Sequence variants of a minibinder against a Phnomibacter antibiotic biosynthesis monooxygenase

The target is an antibiotic biosynthesis monooxygenase from Phnomibacter.

Target sequence: MQPLTRVVKLTLMPEHIEAFRQIFQEHKQHIAAFEGCLELNAYQDNQEPHVFFTISRWSHTQALDNYRYSEFFKLLWSRVKPMFAAKAVAHSMTVV

Starting binder sequence: GLEELLREMRRVMVEDFGVSEEEAEEIVQEARELQEEYGDDEEEDVRALRAGFLRIARYSRNPEQMARLARQNVYDVFMAL

Computed backbone of the complex, before any changes:
Amino acid sequence: MQPLTRVVKLTLMPEHIEAFRQIFQEHKQHIAAFEGCLELNAYQDNQEPHVFFTISRWSHTQALDNYRYSEFFKLLWSRVKPMFAAKAVAHSMTVV
Amino acid sequence: GLEELLREMRRVMVEDFGVSEEEAEEIVQEARELQEEYGDDEEEDVRALRAGFLRIARYSRNPEQMARLARQNVYDVFMAL
């Protein structure tokens, strides 16, 4: 099994920037506690403050799937989805 | 629209890649349910789903990979953080 790196670009409505930052900070440790989560951070674009990237590493695909199909993630997504100004764009990648 | 895309996805998965009819239907049903619950504009959703599915069909080598990546695409379109 190979580790994967996952990048998700998030585009927030400007009025939700602070709320999103707070929600992510509040939930970061819980996400990172999922078995197989090796790294997790959120980054704000320096030129477009409503644009964020999450970058995470997972030991293998099933570990990511356990998180993304969890009841925890469904609840988190329901809170943040209304804050987005555009569809999230995700890439799951393997190191070369 | 959406139902037309889902019909084509099912056909490609089953006929071109040999994904079982049961698994292909599960993936299509997941897409229908997620679009209903988390969708934005249907035309935008269809465009995103189609683009990802076409990429996956272009590079997939076997039914297991096709099904796994197709399901991943469905969830990435509607639930990605």
């Amino acid at each position: 099994m190979q580790p994967l790196t996952r990048v998700v670009k998030l585009t927030l409505m400007p009025e939700h920037i602070e709320a999103f930052r707070q929600i992510f900070q509040e939930h970061k440790q819980h996400i990172a506690a999922f078995e197989g989560c090796l790294e997790l951070n959120a980054y704000q674009d320096n030129q477009e403050p409503h644009v964020f990237f999450t970058i995470s590493r997972w030991s293998h695909t099933q570990a990511l799937d356990n998180y993304r199909y969890s009841e925890f993630f469904k609840l988190l997504w329901s809170r943040v989805k209304p804050m987005f100004a555009a569809k999230a764009v995700a890439h799951s990648m393997t190191v070369v | 629209g959406l139902e037309e895309l889902l019909r084509e996805m099912r056909r490609v998965m089953v006929e071109d890649f040999g994904v079982s009819e049961e698994e292909a239907e599960e993936i299509v049903q997941e897409a229908r349910e997620l679009q209903e619950e988390y969708g934005d504009d249907e035309e935008e959703d269809v465009r995103a789903l189609r683009a990802g599915f076409l990429r996956i069909a272009r590079y997939s080598r076997n039914p297991e990979q096709m099904a796994r990546l197709a399901r991943q695409n469905v969830y990435d379109v509607f639930m990605a953080l």

All structures and outcomes are computed predictions, and none has been tested experimentally.

The A67G/Y75W variant is set against the starting binder, and its predicted binding is superior. Binder position 67 makes no lasting target contact as either residue, while W75, also in helix 4, lies against target Y69 as the tyrosine did. The binder's V77 gains a backbone hydrogen bond with target K87. The larger ring may help, but neither substitution can be credited alone. This variant becomes the parent sequence.

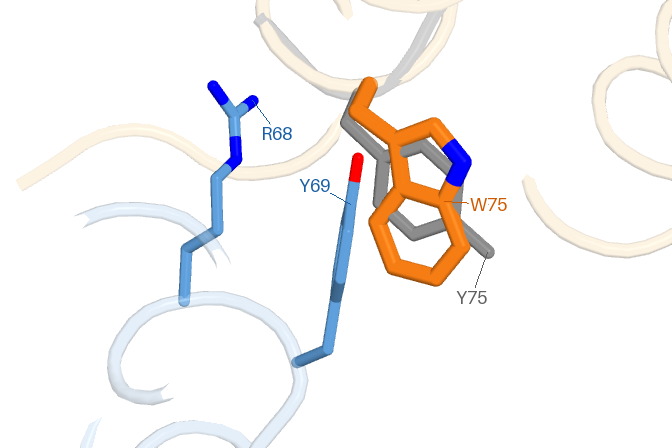
Y75W beside target R68 and Y69, with the old side chain gray, the new one orange and target residues blue. In every panel, a dashed line is a polar contact in that particular model; some don't hold up in repeat predictions, and the text doesn't count them.

For A48P/L81M, the predicted binding verdict is unfavorable, and the parent sequence stays. The binder's terminal L81 sits among target L10, F20, F73, L76, W77 and V80, whereas methionine reaches only F20, F73 and W77. Binder position 48 still touches target K87. Poorer filling of the hydrophobic pocket, or strain from proline in helix 3, could be responsible.

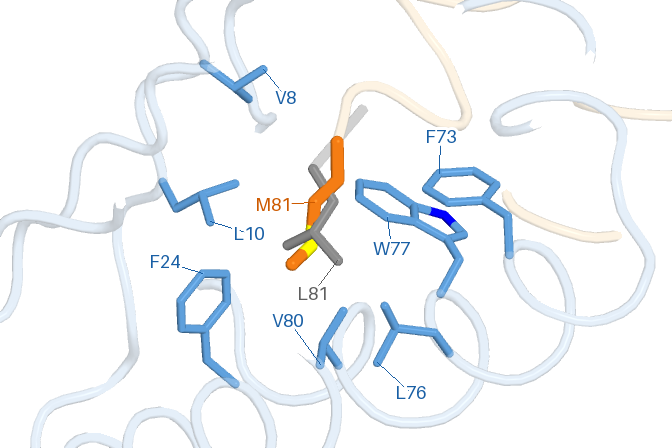
L81M with target L10, F73, L76, W77 and V80.

D40S/Q72G registers a large drop in predicted affinity and is discarded. Serine in the binder's loop gives up the salt bridges of D40 to target K81 and K87. Binder position 72 only grazes the target before and after, although glycine may destabilize helix 4.

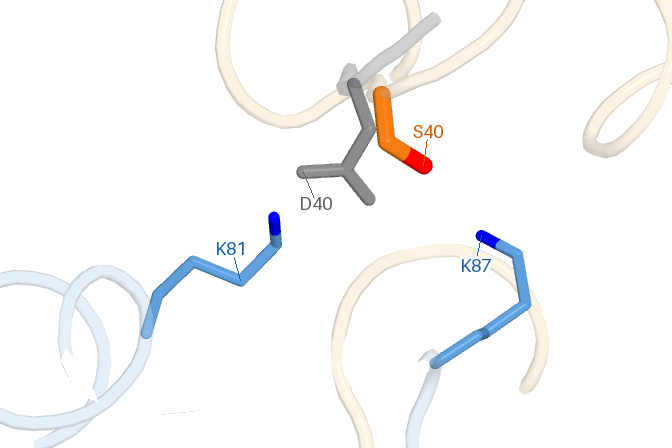
D40S with target K81 and K87.

With W75R, the predicted affinity of the binder rises. Arginine keeps the contact with target Y69 and adds a salt bridge to D65 and a backbone hydrogen bond with R68. Its long, positively charged side chain appears to suit an aromatic ring next to an acid. In binder helix 2, E30 and L34 now engage target Y69, and E37 pairs with target K74, though the binder's M79 and L81 lose some packing. W75R is carried forward.

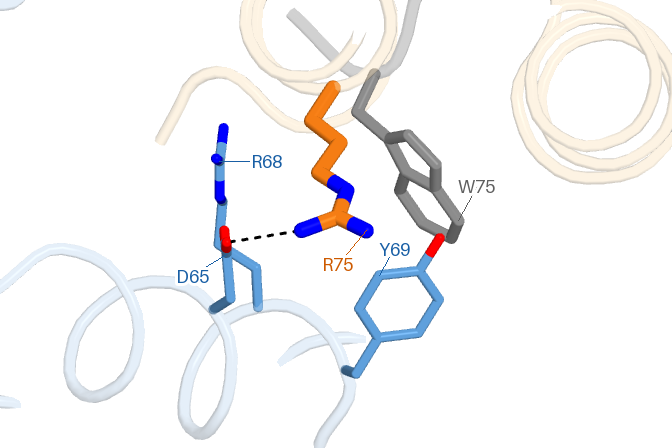
W75R with target D65, R68 and Y69.

Set against the parent sequence, R75A/A80D has inferior predicted binding and is dropped. In the binder's tail, D80 forms a salt bridge with target R6 in place of a backbone hydrogen bond, but loses contact with W77. Alanine at binder position 75 forfeits the salt bridge to target D65, a loss the new charge pair may not repay.

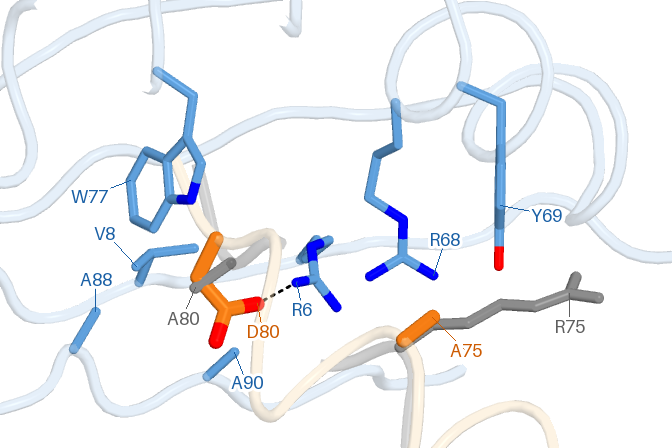
R75A/A80D with target R6, R68, Y69, W77 and A88.

For A80P/L81F, the computed binding verdict is favorable. Proline preserves alanine's contacts with target R6, W77 and A88 and may stiffen the tail. The binder's L81 at this stage rests only on target L76 and W77, while phenylalanine also reaches L10, F20, F24 and V80. A better-filled pocket is a plausible cause, and both substitutions enter the parent sequence.

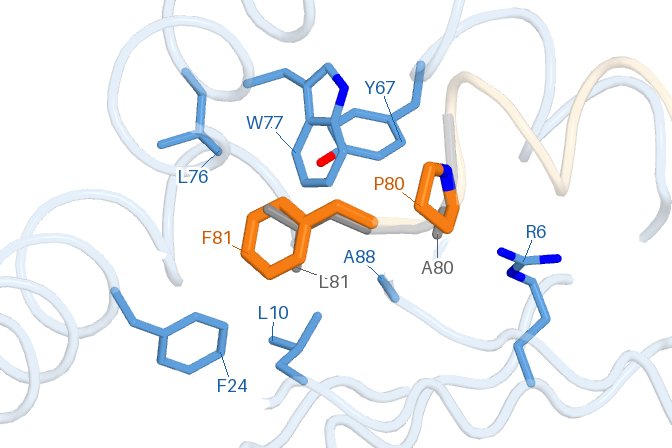
A80P/L81F with target R6, L10, F24, L76, W77 and A88.

E30Y/G39P shows a steep decline in predicted affinity and is not kept. Tyrosine in helix 2 hydrogen-bonds to target D65 instead of Y69, and the binder's R75 loses its packing against both, suggesting competition for that site. Proline replaces a flexible loop glycine, which may explain why neighboring binder Y38 loses its backbone hydrogen bond with target K81.

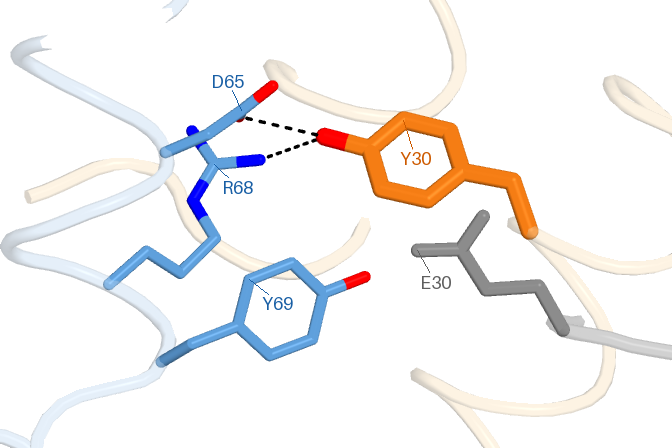
E30Y with target D65, R68 and Y69.

With D45L/Q72S, modelled affinity falls sharply, so the parent sequence stands. Leucine in helix 3 cannot maintain the salt bridge of D45 to target K87. The binder's Q72 by now lies against target T61 and hydrogen-bonds to D65 and R68, and the shorter serine holds none of these. Either loss could account for the result.

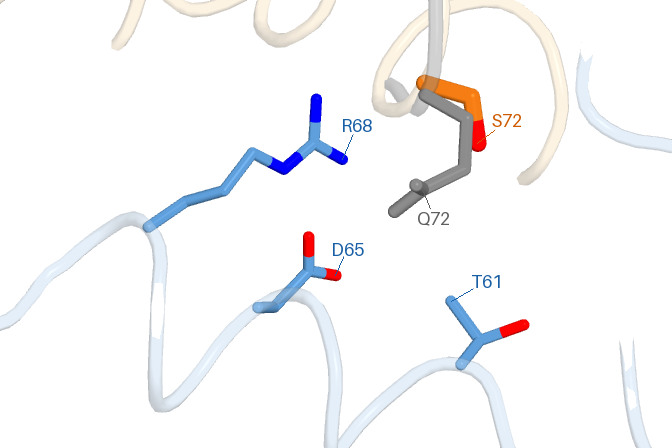
Q72S with target T61, D65 and R68.

The M79V variant is compared with the parent sequence, and its predicted binding is far inferior. Valine at the start of the tail keeps contact with target R68 and F73 but misses Y69, and the binder's R75 loses its backbone hydrogen bond with target R68. The site seems to need the reach and flexibility of methionine, which is retained.

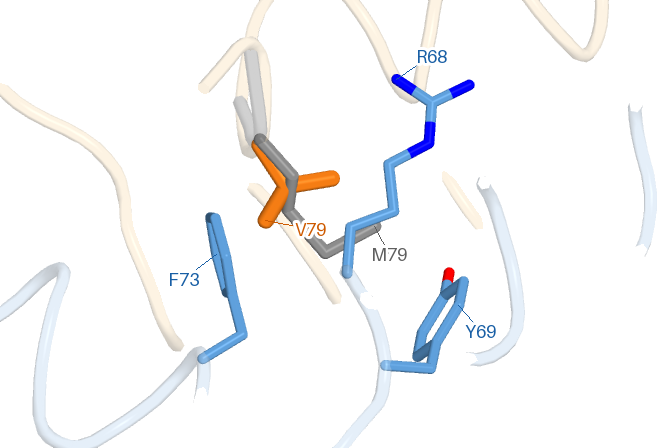
M79V with target R68, Y69 and F73.

For D40Q, the predicted binding verdict is neutral. This loop position trades its salt bridge to target K81 for packing against W77, K81 and K87 and a hydrogen bond to the A88 backbone. The new contacts apparently offset the lost charge, and the parent sequence keeps D40.

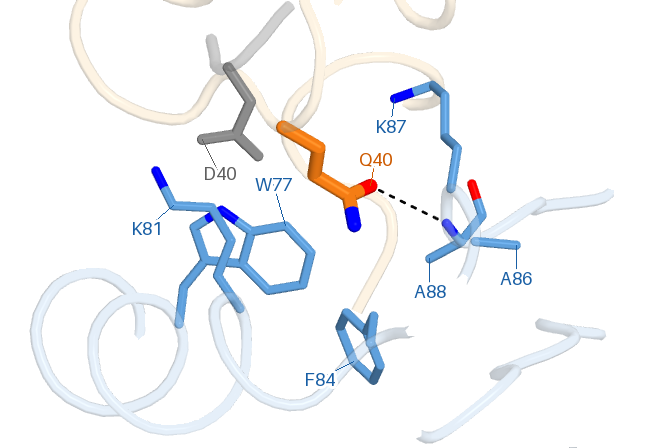
D40Q with target W77, K81, K87 and A88.

R75Y registers a large loss of computed affinity and is rejected. Tyrosine still lies against target Y69 but lacks the salt bridge to D65 and the backbone hydrogen bond with R68. The binder's E30 and L34 also release target Y69. Aromatic packing alone seems a poor replacement for the network around arginine.

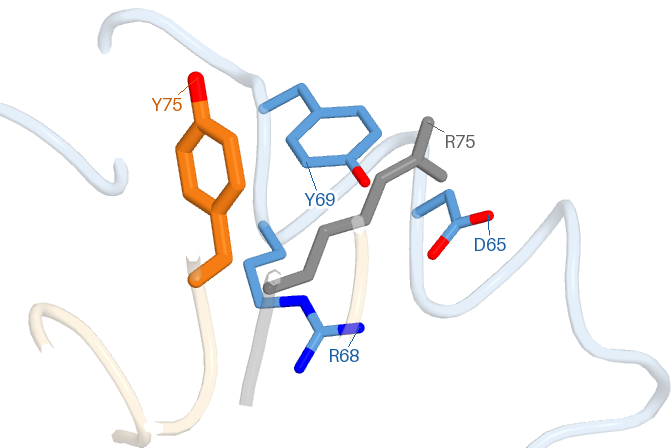
R75Y with target D65, R68 and Y69.

With D45A/P80A, predicted affinity falls, and neither substitution is kept. Alanine at binder position 80 makes the same contacts as proline, whereas alanine at 45 loses the salt bridge to target K87. The contacts point to that charge pair, although a more flexible tail may also contribute.

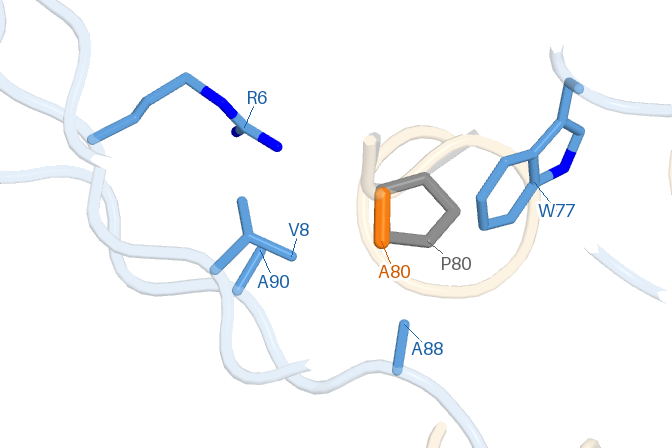
P80A with target R6, W77 and A88.

Set against the parent sequence, R75W/V77Y is far inferior in predicted binding and is discarded. It removes the arginine that pairs with target D65 and enlarges a helix 4 residue that only brushed target K87. The binder cannot be placed reliably on the target, so no new contacts explain the result.

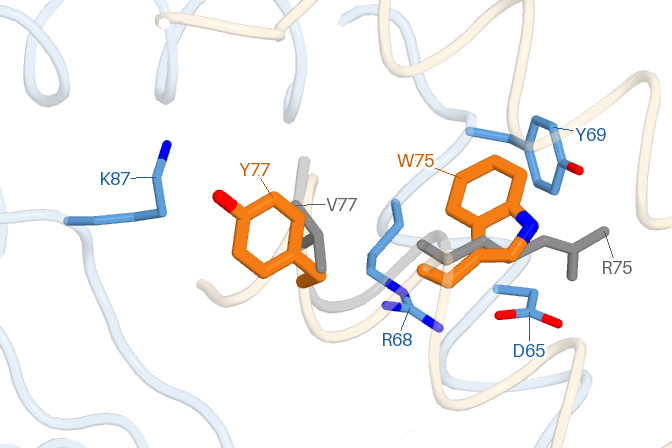
R75W/V77Y with target D65, R68, Y69 and K87.

For L34W/E37Y, the modelled binding verdict is unfavorable, and the parent sequence is unchanged. In helix 2, tryptophan contacts target Y69 as leucine did, while tyrosine leans on target K74 where glutamate formed a salt bridge. The added aromatic bulk may not compensate for the missing charge.

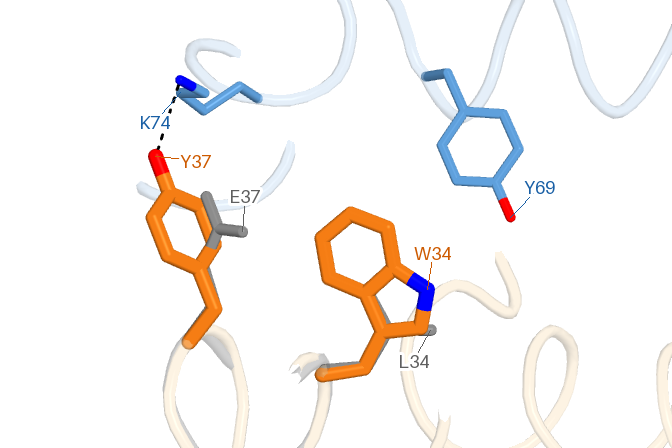
L34W/E37Y with target Y69 and K74.

F81W shows essentially flat predicted affinity. Tryptophan retains the pocket contacts of phenylalanine, adds target V8 and T54, and hydrogen-bonds to T54. The pocket appears to accept either ring, but the extra contacts bring no clear gain, and the binder keeps F81.

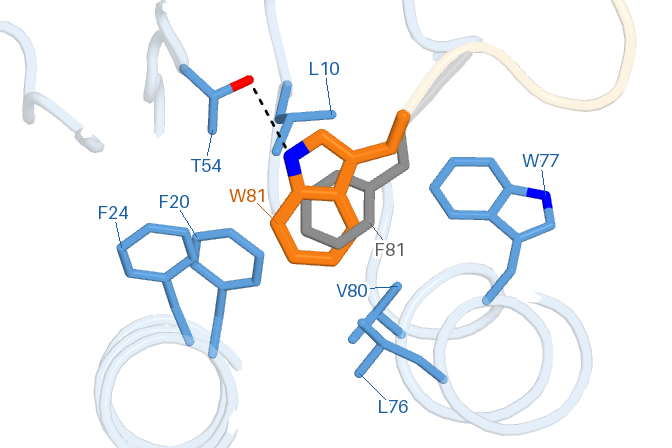
F81W with target L10, F20, F24, T54, L76, W77 and V80.

With R75S/F81V, predicted affinity falls steeply, and the variant is set aside. Serine hydrogen-bonds to target Y69 but offers no charge to D65. Valine shifts toward target R6, Y67, R68 and F73, keeping W77 but leaving L10, F20, F24, L76 and V80. The vacated pocket and the lost salt bridge may both contribute.

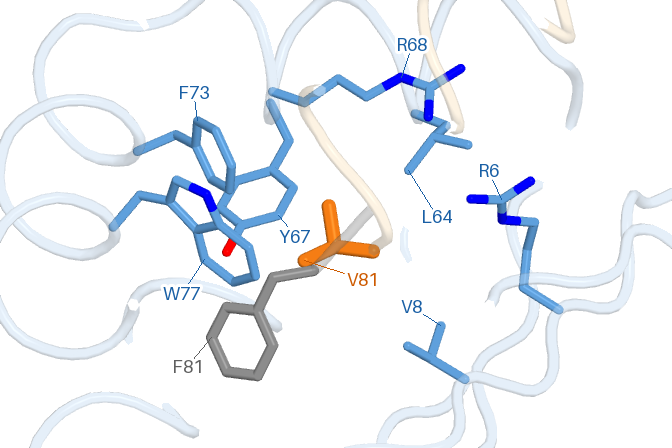
F81V with target R6, Y67, R68, F73 and W77.

The best design overall is A67G/Y75R/A80P/L81F relative to the starting binder. Its predicted binding is far better than at the start, and its interface is modelled with confidence.

Final binder sequence: GLEELLREMRRVMVEDFGVSEEEAEEIVQEARELQEEYGDDEEEDVRALRAGFLRIARYSRNPEQMGRLARQNVRDVFMPF

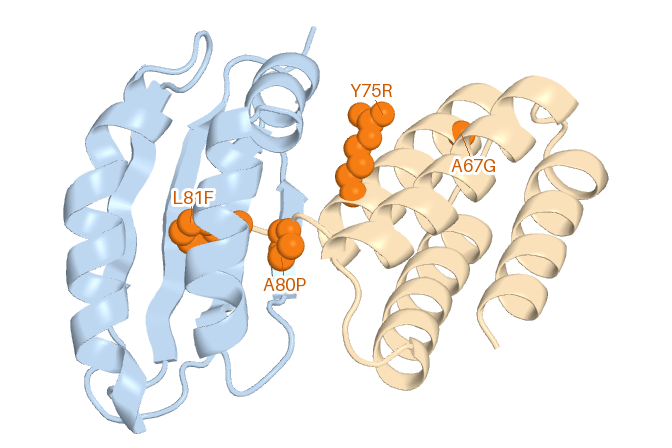
The final complex, with the target pale blue, the binder pale orange and side chains that differ from the start as orange spheres.

The predictions favor a binder anchored through helix 4 and its tail. The clearest preferences are arginine at position 75, spanning target D65 and Y69, and methionine over valine at 79, against target R68, Y69 and F73. Binder position 81 suits a large aromatic side chain, phenylalanine or tryptophan, in the pocket lined by target L10, F20, F24, L76, W77 and V80. Paired substitutions give less direct support for proline at binder position 80, glutamine at 72, and acidic residues at 37 and 45 facing target K74 and K87. Binder position 40 accepts aspartate or glutamine. The predictions disfavor shortening the anchoring side chains or removing salt bridges without compensating contacts and, more tentatively, adding aromatic bulk to helix 2 or proline at 39 or 48.